How does a protein grip a surface that is part greasy helix and part strand, where polar backbone groups need partners of their own? That is the problem facing a nanobody at this site on a dehydrogenase from Bacillales.

The target sequence: MTLKWKIENSIFDSLFEADVWADSIANEMYAKLYDGYDTCDYKIAYGLAFRLAAIEEFRVITDNSIEDRYKVWVMPSTKGRIFQ

The starting nanobody: QVQLQESGGGLVQAGGSLRLSCTTSGFISRNQFISWFRQAPGEEREFVGAIWLRNDRADYADSVKGRFTISRDNAKNTFYLQMNSLKTEDTAVYYCARMNFGNPSGLDLVWGQGTQVTVSS

Folding the sequences together gives this model.
């Protein structure tokens, strides 16, 4: 299975700015423009993971096996589809 | 696996102070965030602050900056949220959360059960 990735090297100075950016990335991933986001800014990765985890349709997966690369991607989740 | 336990909530008068605790049992890693969130009835869960364990850098929401402080004990398994100059709008259930970044089997995000803080005027 081949995931679509957006790869960026931007770094923000503040958690607030990174969080605003992470919100825009989460919206694009919800719209299915890409499946994963690869960043060197841990603040973006943090904010993105929290936002995606709140989306019932997604299962969130993270990786930082490569130093200073933070990967966040999504797969379909069953937990939010069957009940209520 | 590792659980989070909040404590220290209660009733306090406006202008007062309160310290919440979040205890994690077992493993602490530099790839972890310890975060505080709060949720008032009928509202979305709101970010309060977080500490990145790799560099011990804490960041806060603007609404609490200068009034709230995150710290950790000497044993490094308990995290505190010191809340000063409390306002009635700080009334909420407060949650701590731990995110361990880089778990190959999925996002390792653990929430505590929450502790009620009520600020009376």
């Amino acid at each position: 299975m081949t995931l679509k990735w957006k790869i960026e090297n931007s770094i923000f100075d503040s958690l607030f700015e990174a969080d605003v950016w992470a919100d825009s990335i989460a919206n694009e991933m919800y719209a299915k423009l890409y499946d994963g986001y690869d960043t060197c800014d841990y603040k973006i990765a943090y904010g993105l993971a929290f936002r995606l985890a709140a989306i019932e349709e997604f299962r969130v997966i993270t990786d930082n096996s490569i130093e200073d690369r933070y990967k966040v991607w999504v797969m379909p989740s069953t937990k939010g589809r069957i009940f209520q | 696996q590792v659980q989070l336990q909040e404590s220290g909530g209660g009733l306090v008068q406006a202008g007062g102070s309160l310290r919440l605790s979040c205890t994690t049992s077992g493993f602490i890693s530099r790839n972890q965030f310890i975060s505080w969130f709060r949720q008032a009835p009928g509202e979305e869960r709101e970010f309060v602050g977080a500490i990145w364990l790799r560099n011990d850098r804490a960041d806060y929401a603007d609404s609490v900056k200068g009034r709230f402080t995150i710290s950790r004990d000497n044993a490094k398994n308990t995290f505190y949220l010191q809340m000063n100059s409390l306002k009635t709008e700080d009334t909420a259930v407060y949650y701590c959360a731990r995110m361990n970044f880089g778990n190959p089997s999925g996002l390792d995000l653990v929430w505590g059960q929450g502790t009620q803080v009520t600020v009376s005027s």

Every structure here is predicted, and every outcome comes from comparing modelled interfaces, with nothing measured. Numbering runs sequentially along each chain, without an antibody scheme, and residues belong to the binder unless marked as the target's.

Ala50, in CDR2, only grazes target Tyr46. Does A50W reduce the binder's affinity? Yes, it is predicted to. The mutant has no reliable placement on the target, so its contacts are unknown, but tryptophan may be too bulky here.

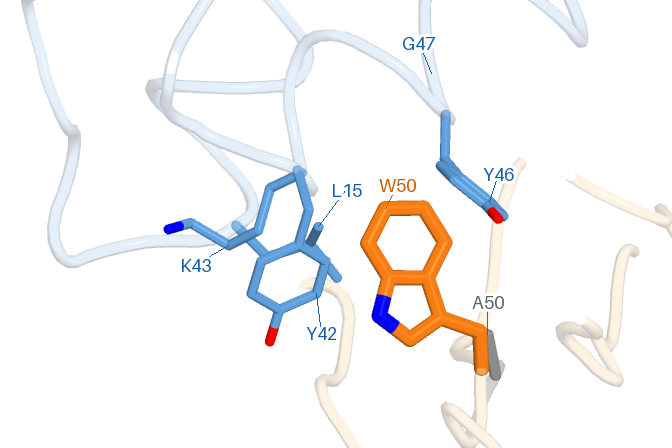
A50W beside target Tyr42 and Tyr46, with the old side chain gray, the new one orange and target residues blue. Throughout, dashed lines are the polar contacts of just the one model drawn; the text counts only contacts that most of the models share.

Gly102, in CDR3, makes a backbone hydrogen bond to target Thr62. How does G102S fare against the starting design? About equally in the prediction, so glycine stays. Serine only brushes Thr62, while binder Arg57 gains a hydrogen bond to target Tyr42 that may offset the loss.

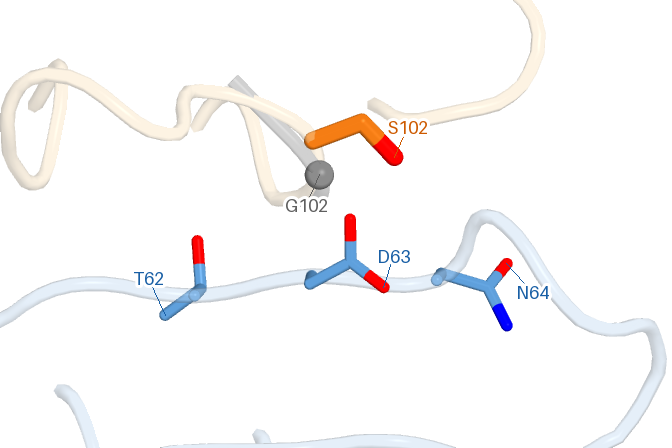
G102S beside target Thr62, Asp63 and Asn64.

Arg54, in CDR2, lightly touches target Asn64 and Tyr70. Should R54L be avoided? Not necessarily; it is computed to be neutral, though it is not kept. Leucine rests against Tyr70, and contacts gained and lost elsewhere appear to leave the balance unchanged.

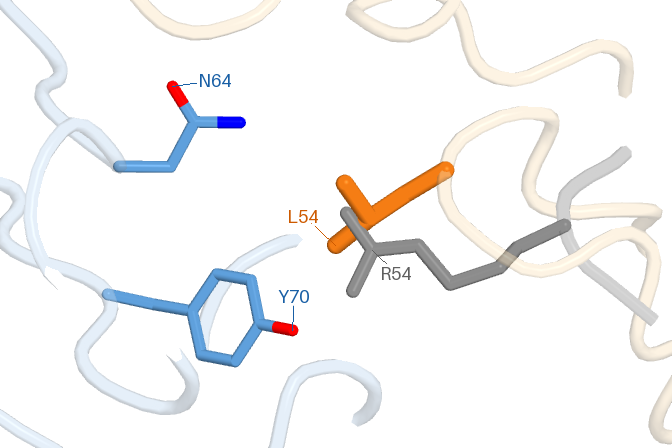
R54L near target Asn64 and Tyr70.

Pro104, in CDR3, scarcely reaches target Ile61. Does P104G lower affinity? No, it raises predicted affinity, and this mutant becomes the best design so far. Glycine forms a backbone-to-backbone hydrogen bond with target Thr62, perhaps because its flexibility lets this version of the loop approach the strand.

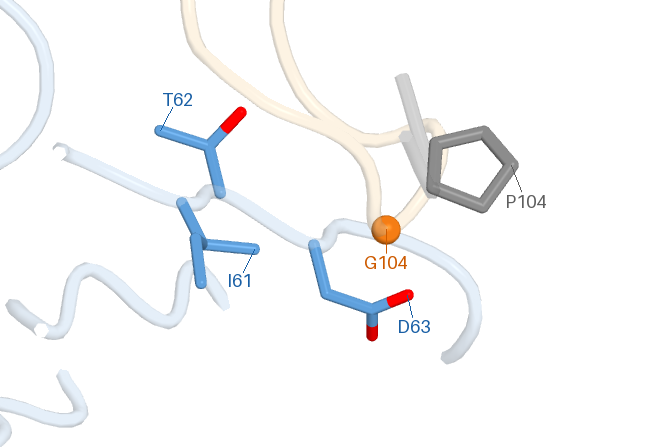
P104G alongside target Ile61, Thr62 and Asp63.

Phe101, in CDR3, nestles among target Ala45, Thr62, Asn64, Tyr70 and Val72. How does F101S compare with the best design so far? It is predicted to fare far worse, and no trustworthy binding arrangement emerges. A small polar serine probably cannot fill the space that the ring occupies between helix and strands.

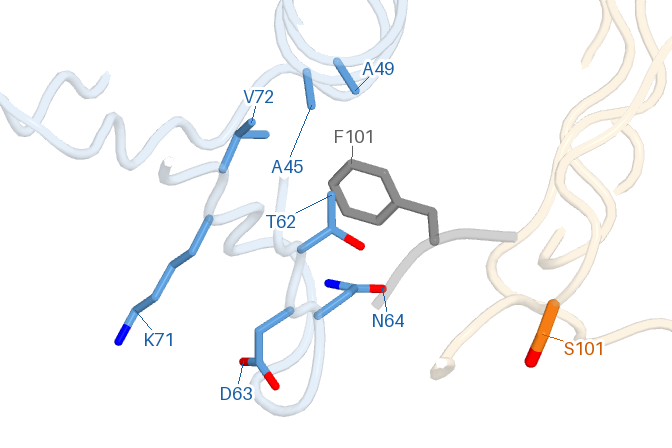
F101S laid onto the earlier design's pose, among target Ala45, Thr62, Asn64 and Val72.

Phe33, in CDR1, lies against target Tyr42 and Tyr46. Is F33V a swap to avoid? Not necessarily; modelled binding is about the same, and phenylalanine stays. Valine holds only Tyr46. Among other shifts, binder Trp52 trades target Tyr70 for Lys43 and Tyr46, and binder Arg54 forms a salt bridge with target Asp68, which may compensate.

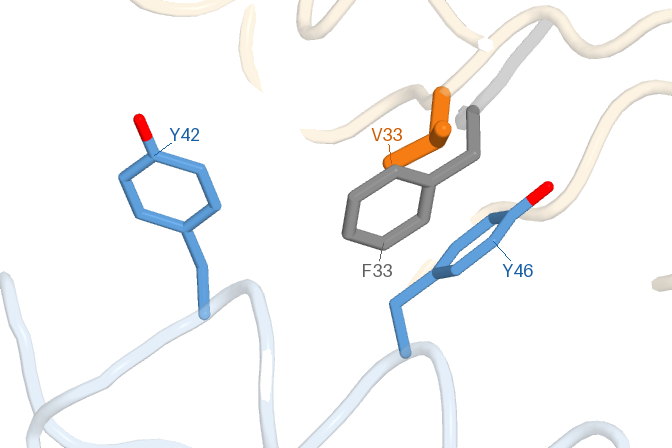
F33V against target Tyr42 and Tyr46.

In the best design so far, Arg54 hydrogen-bonds to target Asn64. Does R54Y weaken binding? Yes, the prediction is weaker. Tyrosine finds no lasting contact, and binder Asp59 loses its hydrogen bond to target Tyr42. Those lost bonds may explain the contrast with leucine, which replaces an arginine that is hardly engaged.

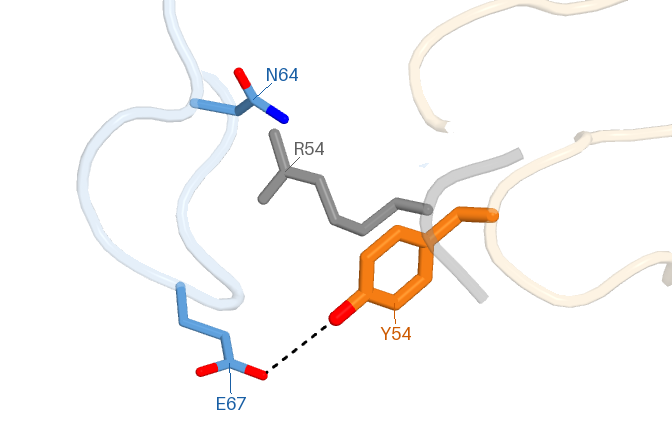
R54Y near target Asn64 and Glu67.

Gly106, in CDR3, skims target Arg59 and Val60. How does G106P fare? Better in the prediction, and it is carried forward. Proline itself only grazes target Val60 and Ile61, but binder Leu107 gains contact with target Thr62, while two CDR2 contacts lapse. Proline restricts the backbone, so it plausibly steadies the loop in a shape that suits the strand.

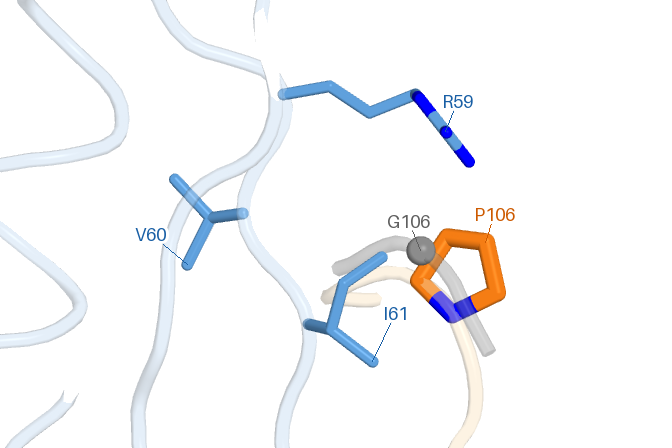
G106P alongside target Arg59, Val60 and Ile61.

Trp52, in CDR2, leans on target Tyr42. Should W52Q be avoided? Not necessarily; its predicted effect is neutral, and tryptophan remains. Glutamine still touches Tyr42 and adds a hydrogen bond to target Tyr70, suggesting that a large ring is optional here.

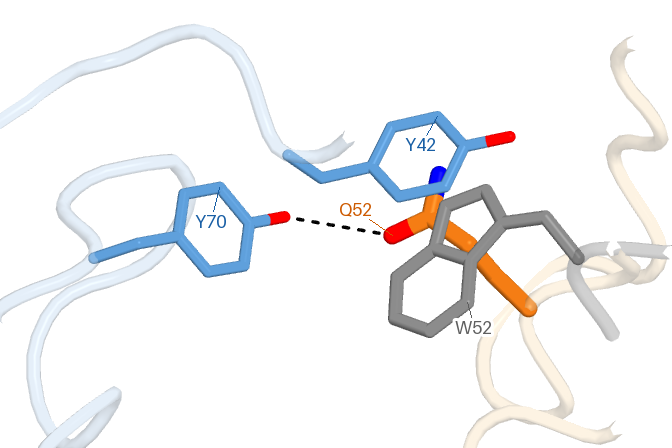
W52Q with target Tyr42 and Tyr70.

The backbone of Gly102 now hydrogen-bonds to target Thr62 and to the backbone of target Asn64. Does G102N cost affinity? Yes, computed affinity falls. Asparagine keeps the Thr62 bond but pairs with target Asp63 in place of Asn64, a shift that may seat the loop less well.

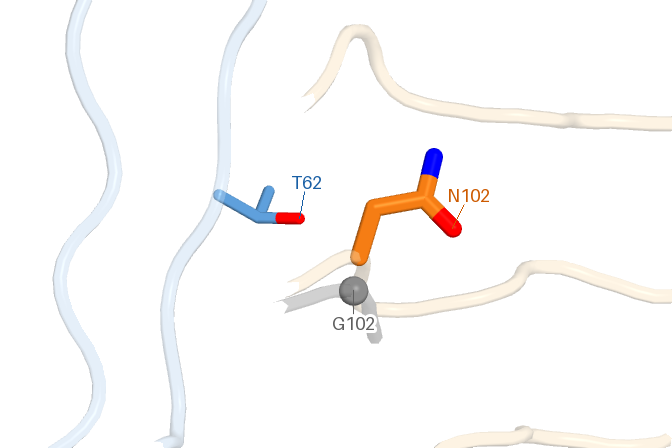
G102N beside target Thr62.

Gly104 makes backbone hydrogen bonds with target Thr62 and Asp63. How does G104P, which restores the starting residue, compare? It is predicted to fare better and becomes the best design so far. Proline gives up those bonds and settles against target Asp63 and Trp73. The preference at this position has reversed, and the only intervening sequence change is binder Pro106, which probably alters how the loop presents this residue.

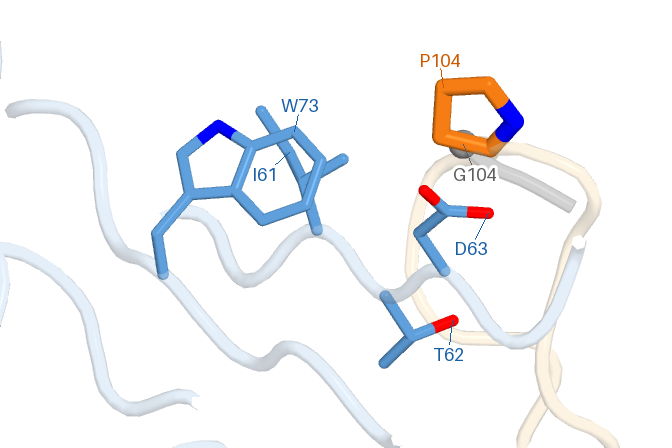
G104P near target Thr62, Asp63 and Trp73.

Met99, in CDR3, spans Tyr46, Ala49 and Phe50 on the target helix. Should M99V be avoided? Yes, predicted binding drops. Valine touches only Tyr46. Although it is also hydrophobic, its short, branched side chain seems to lack the necessary reach.

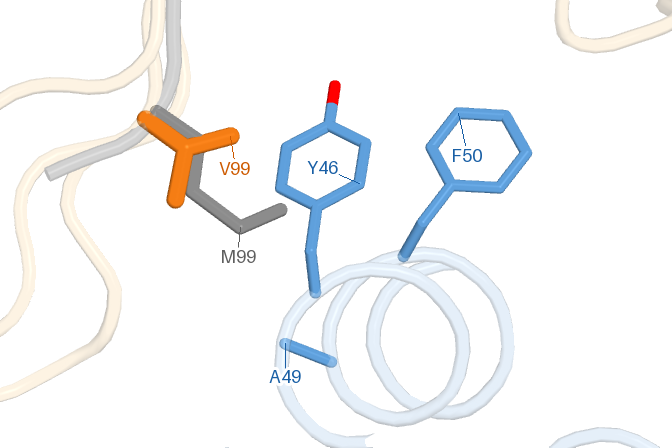
M99V facing target Tyr46, Ala49 and Phe50.

Gly102 still holds target Thr62 and Asn64 through its backbone. Does G102A reduce affinity? Yes, and the predicted loss is large. Alanine makes neither hydrogen bond and only brushes target Thr62, Asp63 and Asn64. The loop may now favor a backbone shape that glycine adopts most easily. Size alone is no explanation, since asparagine costs less and serine is tolerated, each in an earlier version of the loop.

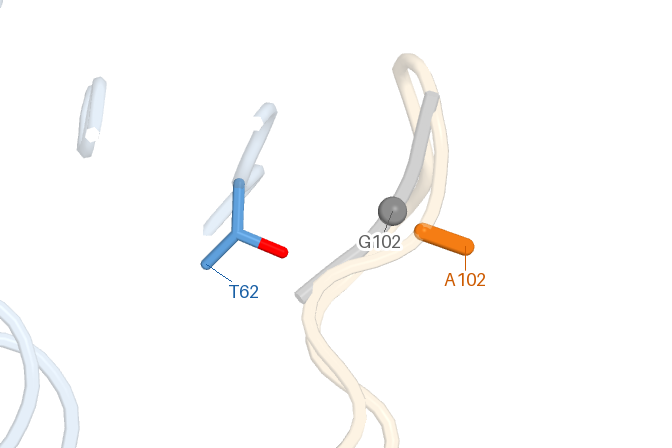
G102A beside target Thr62.

Phe101 now touches target Ala45, Tyr46, Ala49, Thr62, Asn64, Tyr70 and Val72. How does F101L fare? Worse, according to the prediction. Leucine retains only Thr62, and binder Gly102 loses its hydrogen bond to that residue. Together with the serine mutant, this suggests that the site rewards a broad ring as well as a greasy surface.

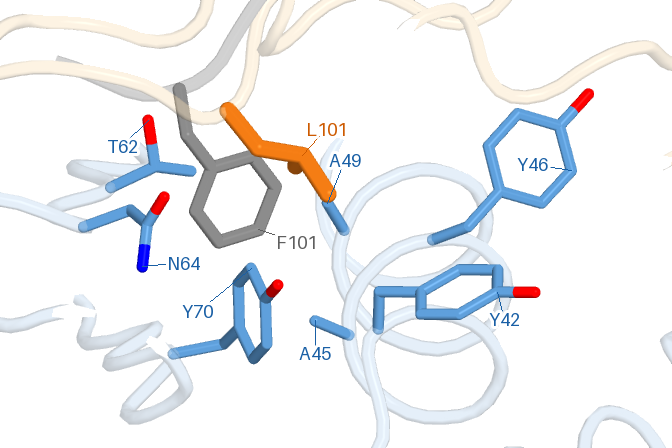
F101L among target Ala45, Tyr46, Thr62 and Tyr70.

Asn103, in CDR3, rests on target Ser65. Is N103E best avoided? Yes, modelled binding declines. Glutamate makes only glancing contact with target Thr62, Asp63 and Ser65, and among several shifts elsewhere, binder Gly102 loses its bond to target Thr62. A negative charge close to target Asp63 may push the loop out of place.

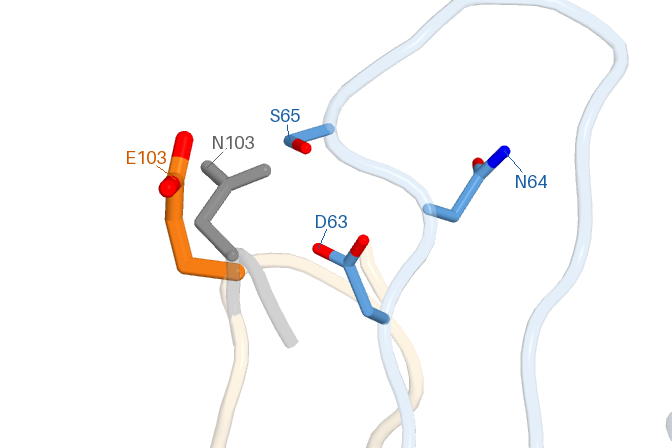
N103E near target Asp63, Asn64 and Ser65.

Asp59, in CDR2, contacts target Leu15, while Asn100, in CDR3, just reaches target Thr62. Do D59L and N100T together reduce affinity? No, they are predicted to raise it, and both are kept. Leucine covers target Leu15, Tyr42 and Lys43, whereas threonine remains at the fringe of Thr62. Wider nonpolar contact is a plausible reason, but neither swap is tested alone, so the credit belongs to the pair.

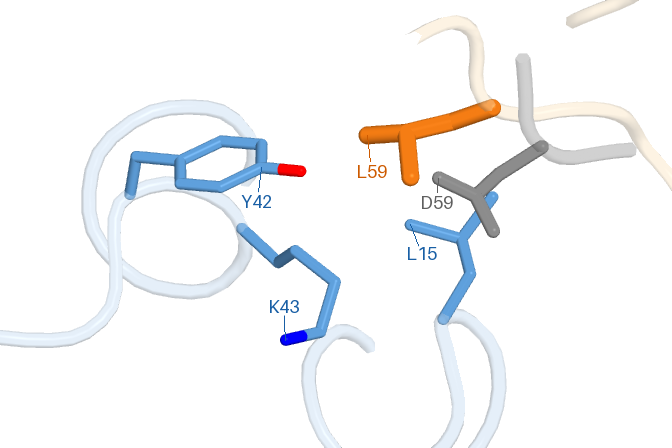
D59L with target Leu15, Tyr42 and Lys43.

Phe33 continues to touch target Tyr42 and Tyr46. How does F33S compare with the best design so far? It fares far worse in the prediction. Serine keeps only Tyr46. Although binder Phe101 gains contact with that tyrosine, binder Ser35 and Phe47 lose theirs, and the bond from binder Arg54 to target Asn64 goes too. Since valine is tolerated earlier, a hydrophobic side chain here may help to organize the surrounding interface.

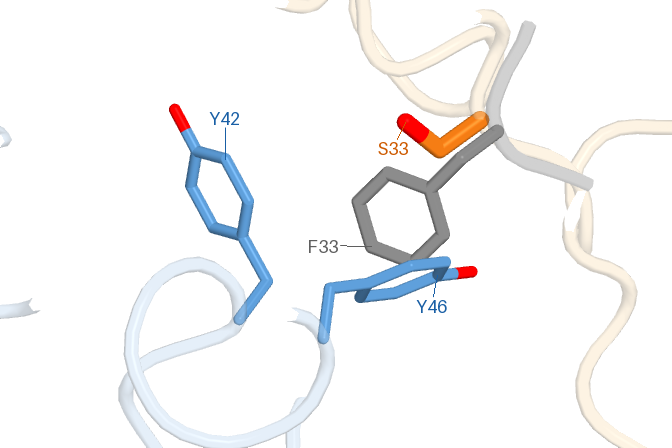
F33S against target Tyr42 and Tyr46.

Ser35, in CDR1, hydrogen-bonds to target Tyr46. Should S35Y be avoided? Yes, predicted binding drops steeply. The mutant cannot be placed with confidence, so any reason is tentative, but tyrosine probably crowds a space where the small serine fits.

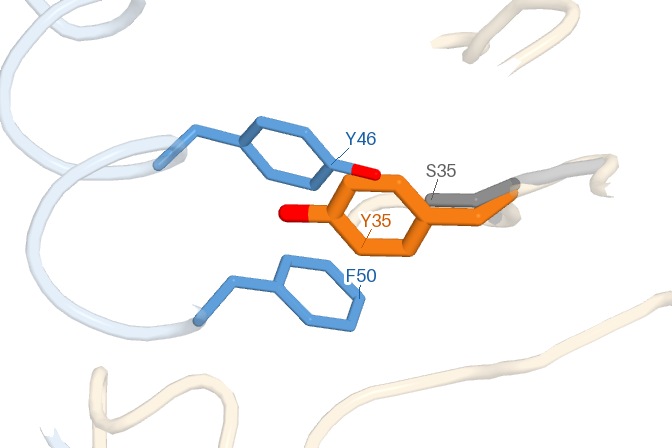
S35Y laid onto the earlier design's pose, near target Tyr46 and Phe50.

The best design overall carries D59L, N100T and G106P, with position 104 back at its original proline. It is predicted to bind far better than the start, and its interface is modelled with confidence.

Its sequence: QVQLQESGGGLVQAGGSLRLSCTTSGFISRNQFISWFRQAPGEEREFVGAIWLRNDRALYADSVKGRFTISRDNAKNTFYLQMNSLKTEDTAVYYCARMTFGNPSPLDLVWGQGTQVTVSS

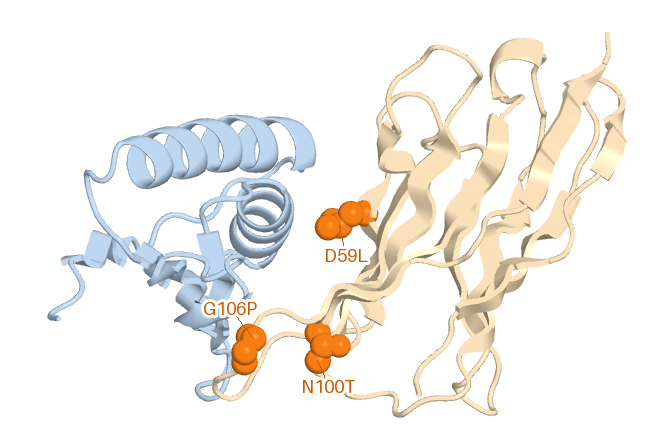
The whole final complex, with the target pale blue, the binder pale orange and the side chains that differ from the start as orange spheres.

What, then, does this target want from a binder? On its helices, the predictions favor a hydrophobic cover. Long Met99 reaches across target Tyr46, Ala49 and Phe50, while framework Phe37 and Trp111 join Leu109 around target Phe50. Position 33 does well with phenylalanine or valine, and small Ser35 and Ala50 fit beside target Tyr46. Leu59, favored together with Thr100, extends the cover over target Leu15, Tyr42 and Lys43. Position 52 is more forgiving, accepting glutamine as well as tryptophan.

Toward the strands, the predictions favor an aromatic Phe101 and a CDR3 whose backbone pairs with the target's: binder Gly102 with target Asn64, binder Ser105 with target Thr62, and binder Leu107 with target Val60. Proline suits position 106 and, once it is there, position 104 too.

They weigh against bulky rings at binder positions 35 and 50, serine at 33, tyrosine at 54, smaller side chains at 99 and 101, glutamate at 103, and replacing Gly102 once Pro106 is in place.